Engineer: The target is ORFF: MLLTIRVPELNNKEFSFKDSTANIKMATRLMKKSFQDQVDAQEASEVSEENKDISKMSDEEYLQYQIEQNKKQIHTFDTELKSIDFTIEILGKILGLNKKDSSILEELSLTEIGELLAHVSFRLNNPGVSEDEYWDLQEVGSTKK

The starting minibinder is: SEKREELKRAFAIFKEQKDKLNLDNFAEVLAILEEEKDKTTDPDVRANYTSFMAVLVFLYRQKRLISQ

The predicted pose of the binder on its target:
Amino acid sequence: MLLTIRVPELNNKEFSFKDSTANIKMATRLMKKSFQDQVDAQEASEVSEENKDISKMSDEEYLQYQIEQNKKQIHTFDTELKSIDFTIEILGKILGLNKKDSSILEELSLTEIGELLAHVSFRLNNPGVSEDEYWDLQEVGSTKK
Amino acid sequence: SEKREELKRAFAIFKEQKDKLNLDNFAEVLAILEEEKDKTTDPDVRANYTSFMAVLVFLYRQKRLISQ
Repeated sequence: MLLTIRVPELNNKEFSFKDSTANIKMATRLMKKSFQDQVDAQEASEVSEENKDISKMSDEEYLQYQIEQNKKQIHTFDTELKSIDFTIEILGKILGLNKKDSSILEELSLTEIGELLAHVSFRLNNPGVSEDEYWDLQEVGSTKK
Repeated sequence: SEKREELKRAFAIFKEQKDKLNLDNFAEVLAILEEEKDKTTDPDVRANYTSFMAVLVFLYRQKRLISQ
């Protein structure tokens, strides 16, 4: 089934994609990565906290501790950058974006990316729900008070 | 129409939790969606709760990263 969505974040352009196995697999891989990265981050945090009493370190030990903390932070940044890049890549592939529109995704806030991800995922999960119905559901779910 | 009402509810809960999401309440936010997912047997509604949870995980991780 061909699905058409209107994307406010991309200047209200309309994009079409199928509820194909390939698109469902890409969306599922993105969800899997989101949960896996959170599990990995939680496990790393627990290990790091177990090994710390900095008040008893020599100056040399404290310098090495700072180097290791910096290496862990660099790894965390790399993981998060890859997560963002993968999200943008998957959205671009599902929506069939050209290079120009893919570049606009990088200009969006992370909140806007999350909203687009929710929109695409919803339409893939509910191919019988029209785009007008999606926006009707979105309006009802929005508190306008 | 029961399905449409369940989808409306799922959307409303997702939007409310997305707006509330911060570094201190993430576990509570996920627990709320998981609890609502457990109240339904419709596979499409359950899939929507799972997708919404994944989006909230994504947003939480980015908020956590920026705060450091």

Where do they meet?

Analyst: The site is mostly helical. The binder's third helix lies along target M31, F35, E80, L117 and N125, while its first faces E115, F122, Y134 and L137. All structures and binding changes here are computed predictions, not measurements.

Engineer: Binder F11 packs against target F122, Y134 and Q138. Assume F11H is introduced. Is binding predicted to drop?

Analyst: Yes, it is predicted to drop. Histidine keeps F122 and Y134 and hydrogen-bonds to Q138, but a smaller, polar ring probably suits those aromatic neighbours less.

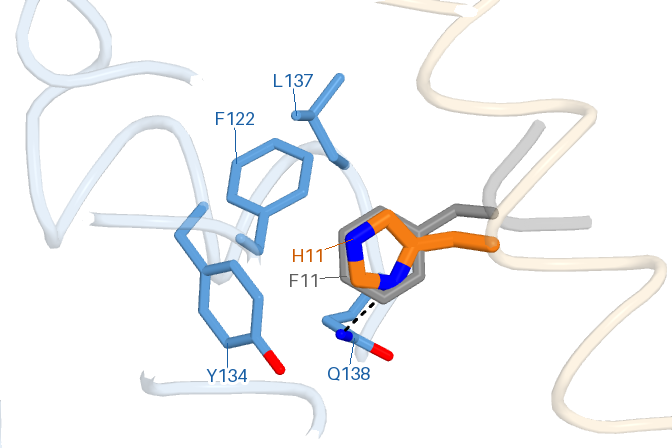
F11H beside target F122, Y134 and Q138, with the old side chain gray, the new one orange and target residues blue. Throughout, dashed lines are the polar contacts of just the one model drawn; only those that persist from model to model count as bonds in the text.

Engineer: Binder L59 only grazes target L110, T111 and G114. Which way does binding move in the L59H variant?

Analyst: Upward: predicted binding improves. Histidine settles against G114, where the absence of a side chain may leave room for a flat ring. Nearby contacts also shift, so the cause is uncertain. This variant becomes the current lead.

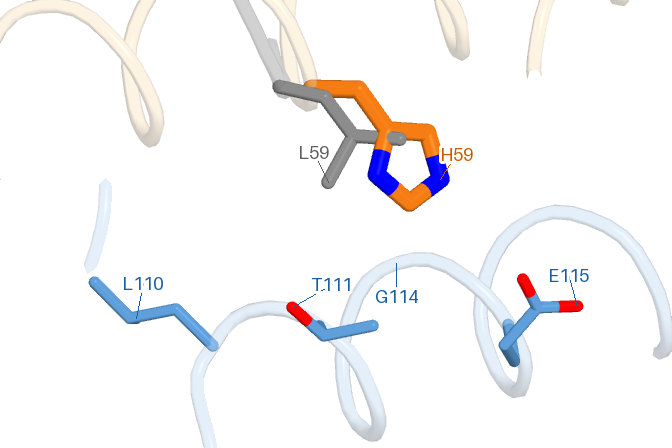
L59H with target L110, T111 and G114.

Engineer: Binder K18 forms a salt bridge with target E115. How does K18D affect the thermodynamic favourability of binding?

Analyst: It goes down sharply in the prediction. Aspartate makes no lasting target contact, and binder F14, K15 and F52 lose contacts too. Trading attraction to E115 for repulsion is the likely cause.

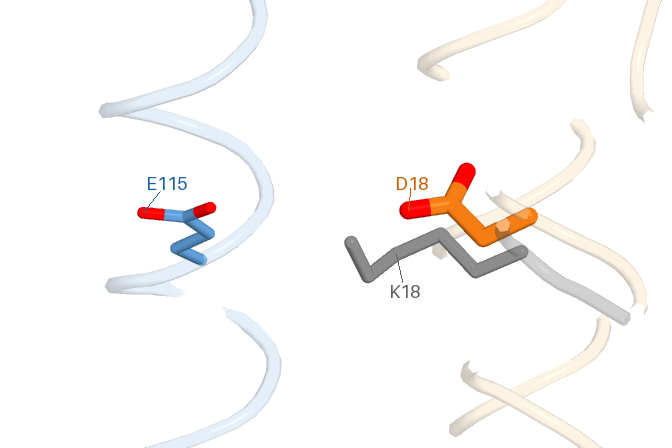
K18D with target E115.

Engineer: Binder R61 packs against target D37 and E80, hydrogen-bonding to the D37 backbone and forming a salt bridge with E80. With R61K, would binding get stronger?

Analyst: No, it is predicted to weaken. Lysine pairs with D37 and hydrogen-bonds to S83, but lets go of E80. Arginine's longer reach and branched tip seem better for engaging both acidic residues.

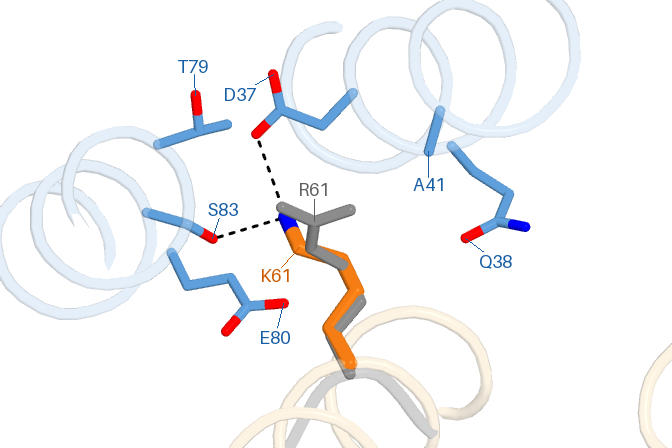
R61K among target D37, E80 and S83.

Engineer: Binder T50 rests on target F35. Is T50M predicted to reduce binding?

Analyst: No, it is predicted to stay about level. Methionine rests on F35 too, and its extra length finds no new partner.

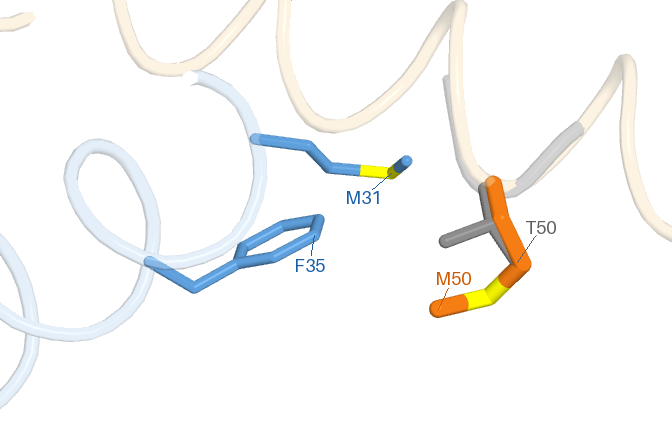
T50M near target M31 and F35.

Engineer: Binder F58 packs among target T87, L110, I113, G114 and L117. What direction does binding take with F58I?

Analyst: Steeply downward, by prediction. Isoleucine gives up those contacts and packs only on S34, while binder A54 loses its backbone hydrogen bond to S34. The short, branched side chain probably leaves this largely nonpolar pocket unfilled.

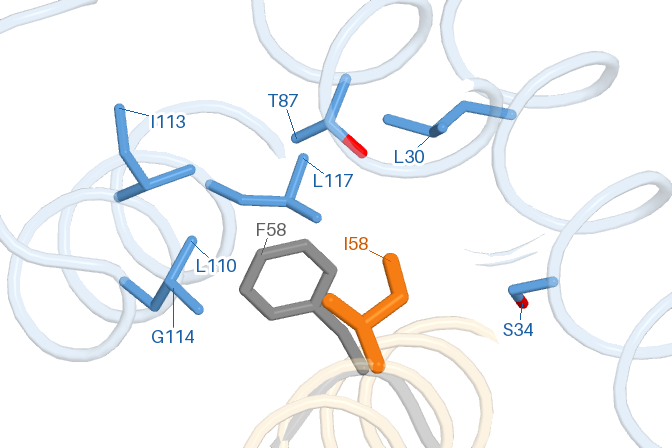
F58I with target S34, T87, L110, I113 and L117.

Engineer: Back at binder R61, which spans target D37 and E80, what does R61I do to the favourability of binding?

Analyst: Predicted favourability falls. Isoleucine merely brushes D37 and cannot form a salt bridge, and binder L65 loses target F77. Since lysine also falls short, both charge and shape appear to matter.

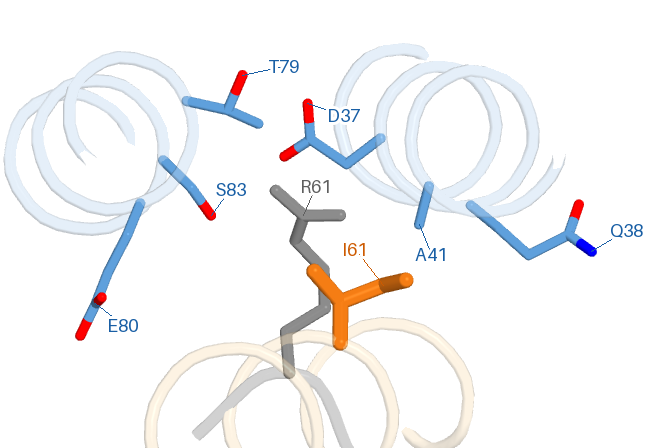
R61I among target D37, Q38 and E80.

Engineer: Binder L7 packs on target N126. If the binder carried L7N, would it bind more strongly?

Analyst: No, it is predicted to bind far more weakly. Asparagine touches F122 instead, and contacts rearrange widely, with binder S51 losing its hydrogen bond to target N125. Leucine may help position the binder's helices, which a polar residue would do poorly.

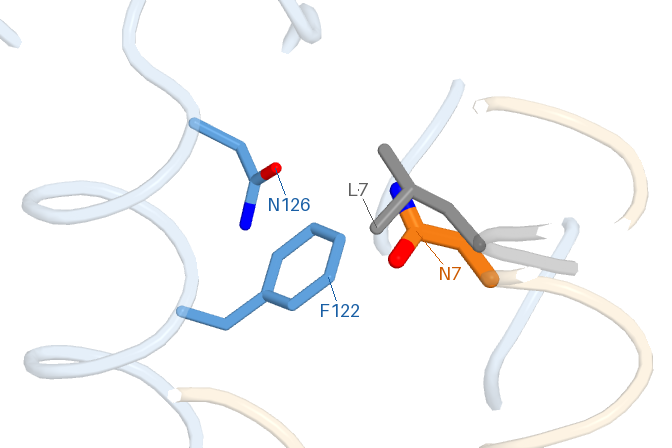
L7N beside target F122 and N126.

Engineer: Binder A47 hardly reaches target N125. Assume A47R is introduced. Should we expect a drop?

Analyst: No, binding is predicted to rise. Arginine packs on N125 and hydrogen-bonds to both it and T28, apparently reaching polar partners that alanine cannot. The current lead now carries L59H and A47R.

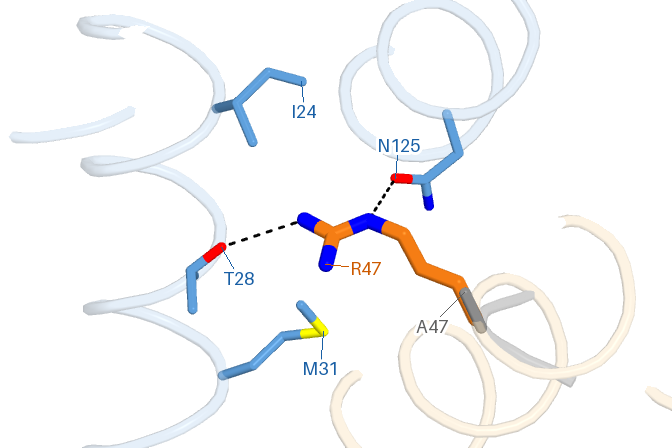
A47R with target T28 and N125.

Engineer: Binder K15 hydrogen-bonds to target Q138 and packs against it and G141. Which way does K15A move binding?

Analyst: There is little predicted change either way. Alanine keeps only G141. The lost hydrogen bonds may be worth little because water can replace them.

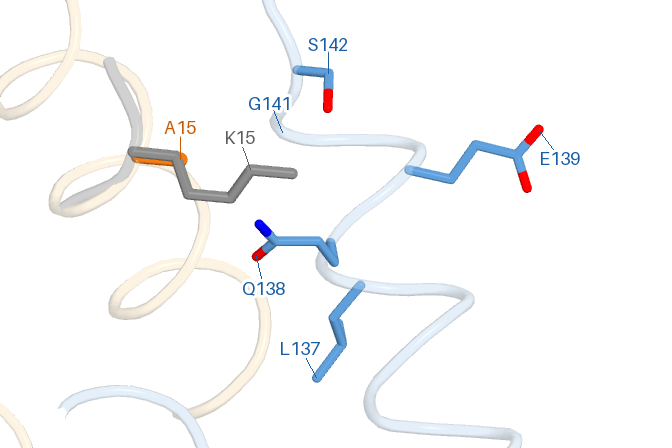
K15A near target Q138 and G141.

Engineer: Binder F58 still occupies the pocket of target T87, L110, I113, G114 and L117. How does F58W affect favourability?

Analyst: It goes up in the prediction. Tryptophan keeps those neighbours, adds I84 and hydrogen-bonds to the L110 backbone. Together with the isoleucine result, this suggests a pocket that rewards a large aromatic ring. F58W joins the current lead.

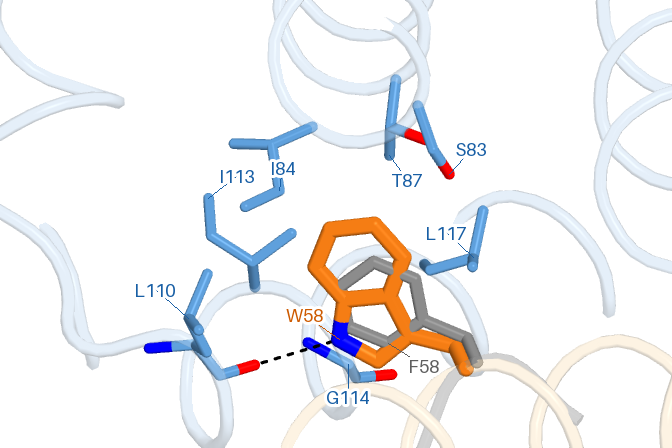
F58W among target I84, T87, L110, I113 and L117.

Engineer: Binder F11 now touches target F122, Y134, L137 and Q138. Would F11L strengthen binding?

Analyst: No, it is predicted to weaken it. Leucine holds L137 and Q138 but loses both aromatic partners. With histidine also worse, the position seems to need a ring that is both sizeable and nonpolar.

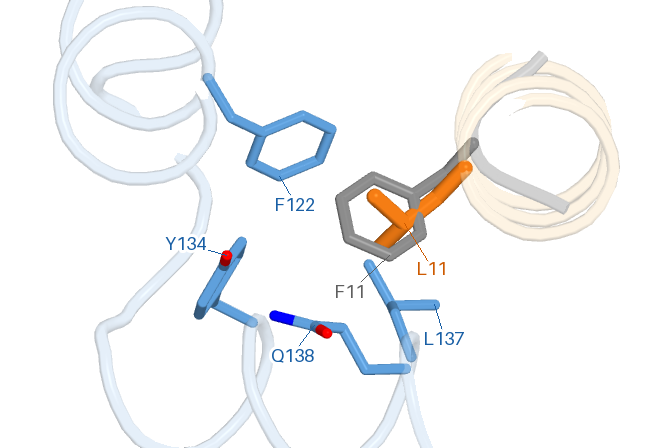
F11L with target F122, Y134, L137 and Q138.

Engineer: Binder V55 packs on target L117 and A118. Is V55I predicted to lower binding?

Analyst: Yes, the prediction is a decline. Isoleucine adds M31, but binder W58 loses its contact with L117 and its hydrogen bond to L110. The extra methyl group may crowd a snug spot and displace the tryptophan.

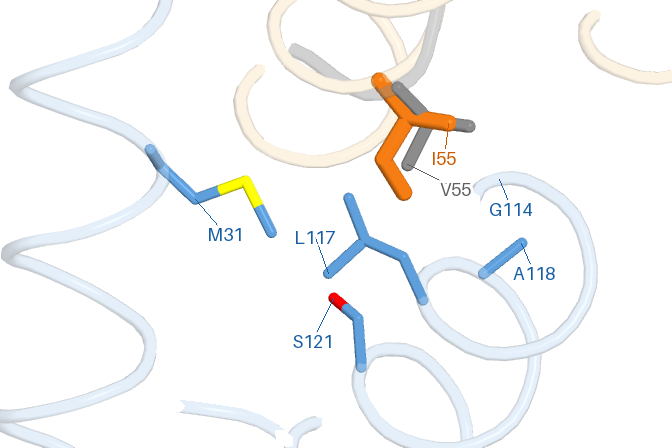
V55I beside target M31, L117 and A118.

Engineer: Binder F52 leans on target F122. Where does binding head in the F52Y variant?

Analyst: Downward: predicted binding deteriorates. Tyrosine only skims F122 and N126. Its hydroxyl finds no hydrogen bond with the target and may push the ring out of place.

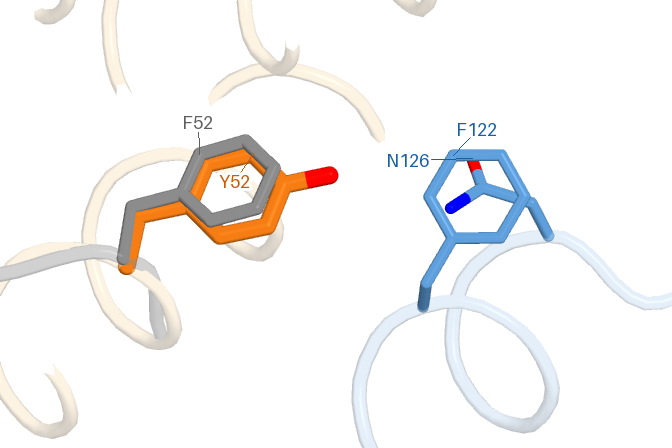
F52Y with target F122 and N126.

Engineer: Binder L65 packs on target F77 and E80. How does favourability respond to L65F?

Analyst: It is predicted to be essentially unaffected. Phenylalanine keeps both partners, and the contacts gained and lost nearby may cancel out.

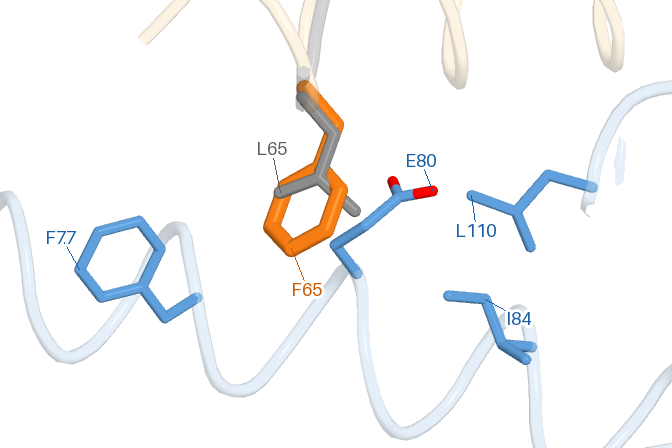
L65F beside target F77 and E80.

Engineer: Binder K8 lies against target L137. With K8E, would binding get stronger?

Analyst: No, predicted binding stays about the same. Glutamate also packs on L137, so the contact probably depends on the side chain's carbon stem rather than its charge.

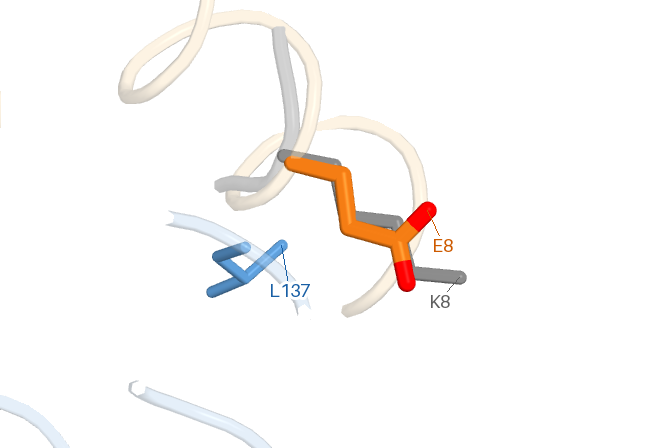
K8E with target L137.

Engineer: Returning to binder T50 on target F35, assume T50S is introduced. Is a drop predicted?

Analyst: No, it is predicted to hold roughly steady, although serine scarcely touches F35. With methionine also neutral, this contact appears to contribute little.

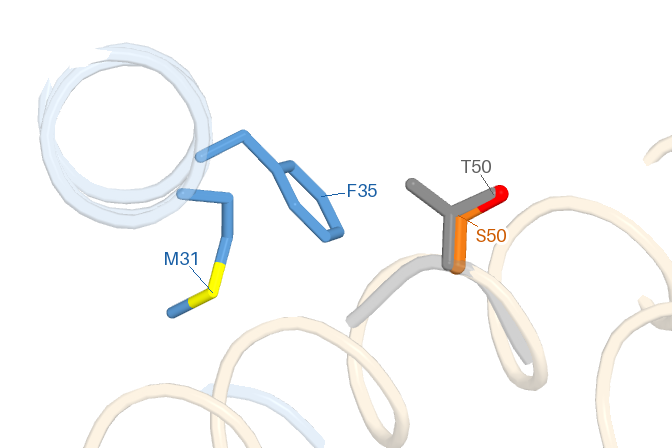
T50S near target M31 and F35.

Engineer: Binder R64 just brushes target A41 and S45. Which direction does R64A take binding?

Analyst: Neither, to any clear degree, in the prediction. Alanine has no stable target contact, but arginine apparently offered little to lose.

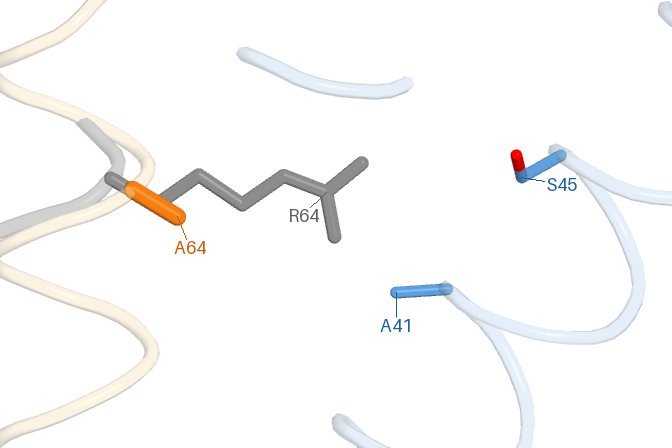
R64A near target A41 and S45.

Engineer: Which design comes out best overall?

Analyst: The one carrying L59H, A47R and F58W, predicted to bind far better than the start, with a confidently modelled interface.

Its sequence is: SEKREELKRAFAIFKEQKDKLNLDNFAEVLAILEEEKDKTTDPDVRRNYTSFMAVLVWHYRQKRLISQ

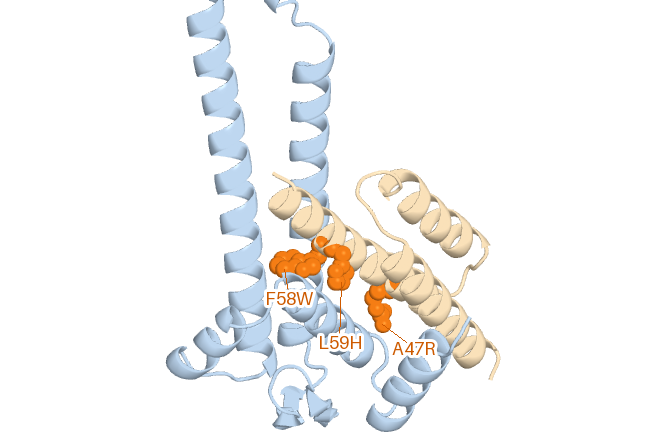
The final complex, with the target pale blue, the binder pale orange and the side chains changed from the start as orange spheres.

Engineer: What does this target want from a binder?

Analyst: The predictions favor a large aromatic at binder position 58, with tryptophan the best tried, filling the pocket around target I84, L110 and L117. They favor phenylalanine at binder positions 11 and 52 against target F122, a compact valine at 55, leucine at 7, and histidine at 59 over target G114.

Among polar contacts, they favor binder K18 opposite target E115, binder R61 between target D37 and E80, and binder R47 reaching target N125. Binder positions 8, 15, 50, 64 and 65 tolerate the substitutions tried.

The predictions argue against an acid facing target E115, replacing binder R61 even with lysine, shrinking the aromatics at 11 or 58, adding polarity at 7, 11 or 52, and adding bulk at 55.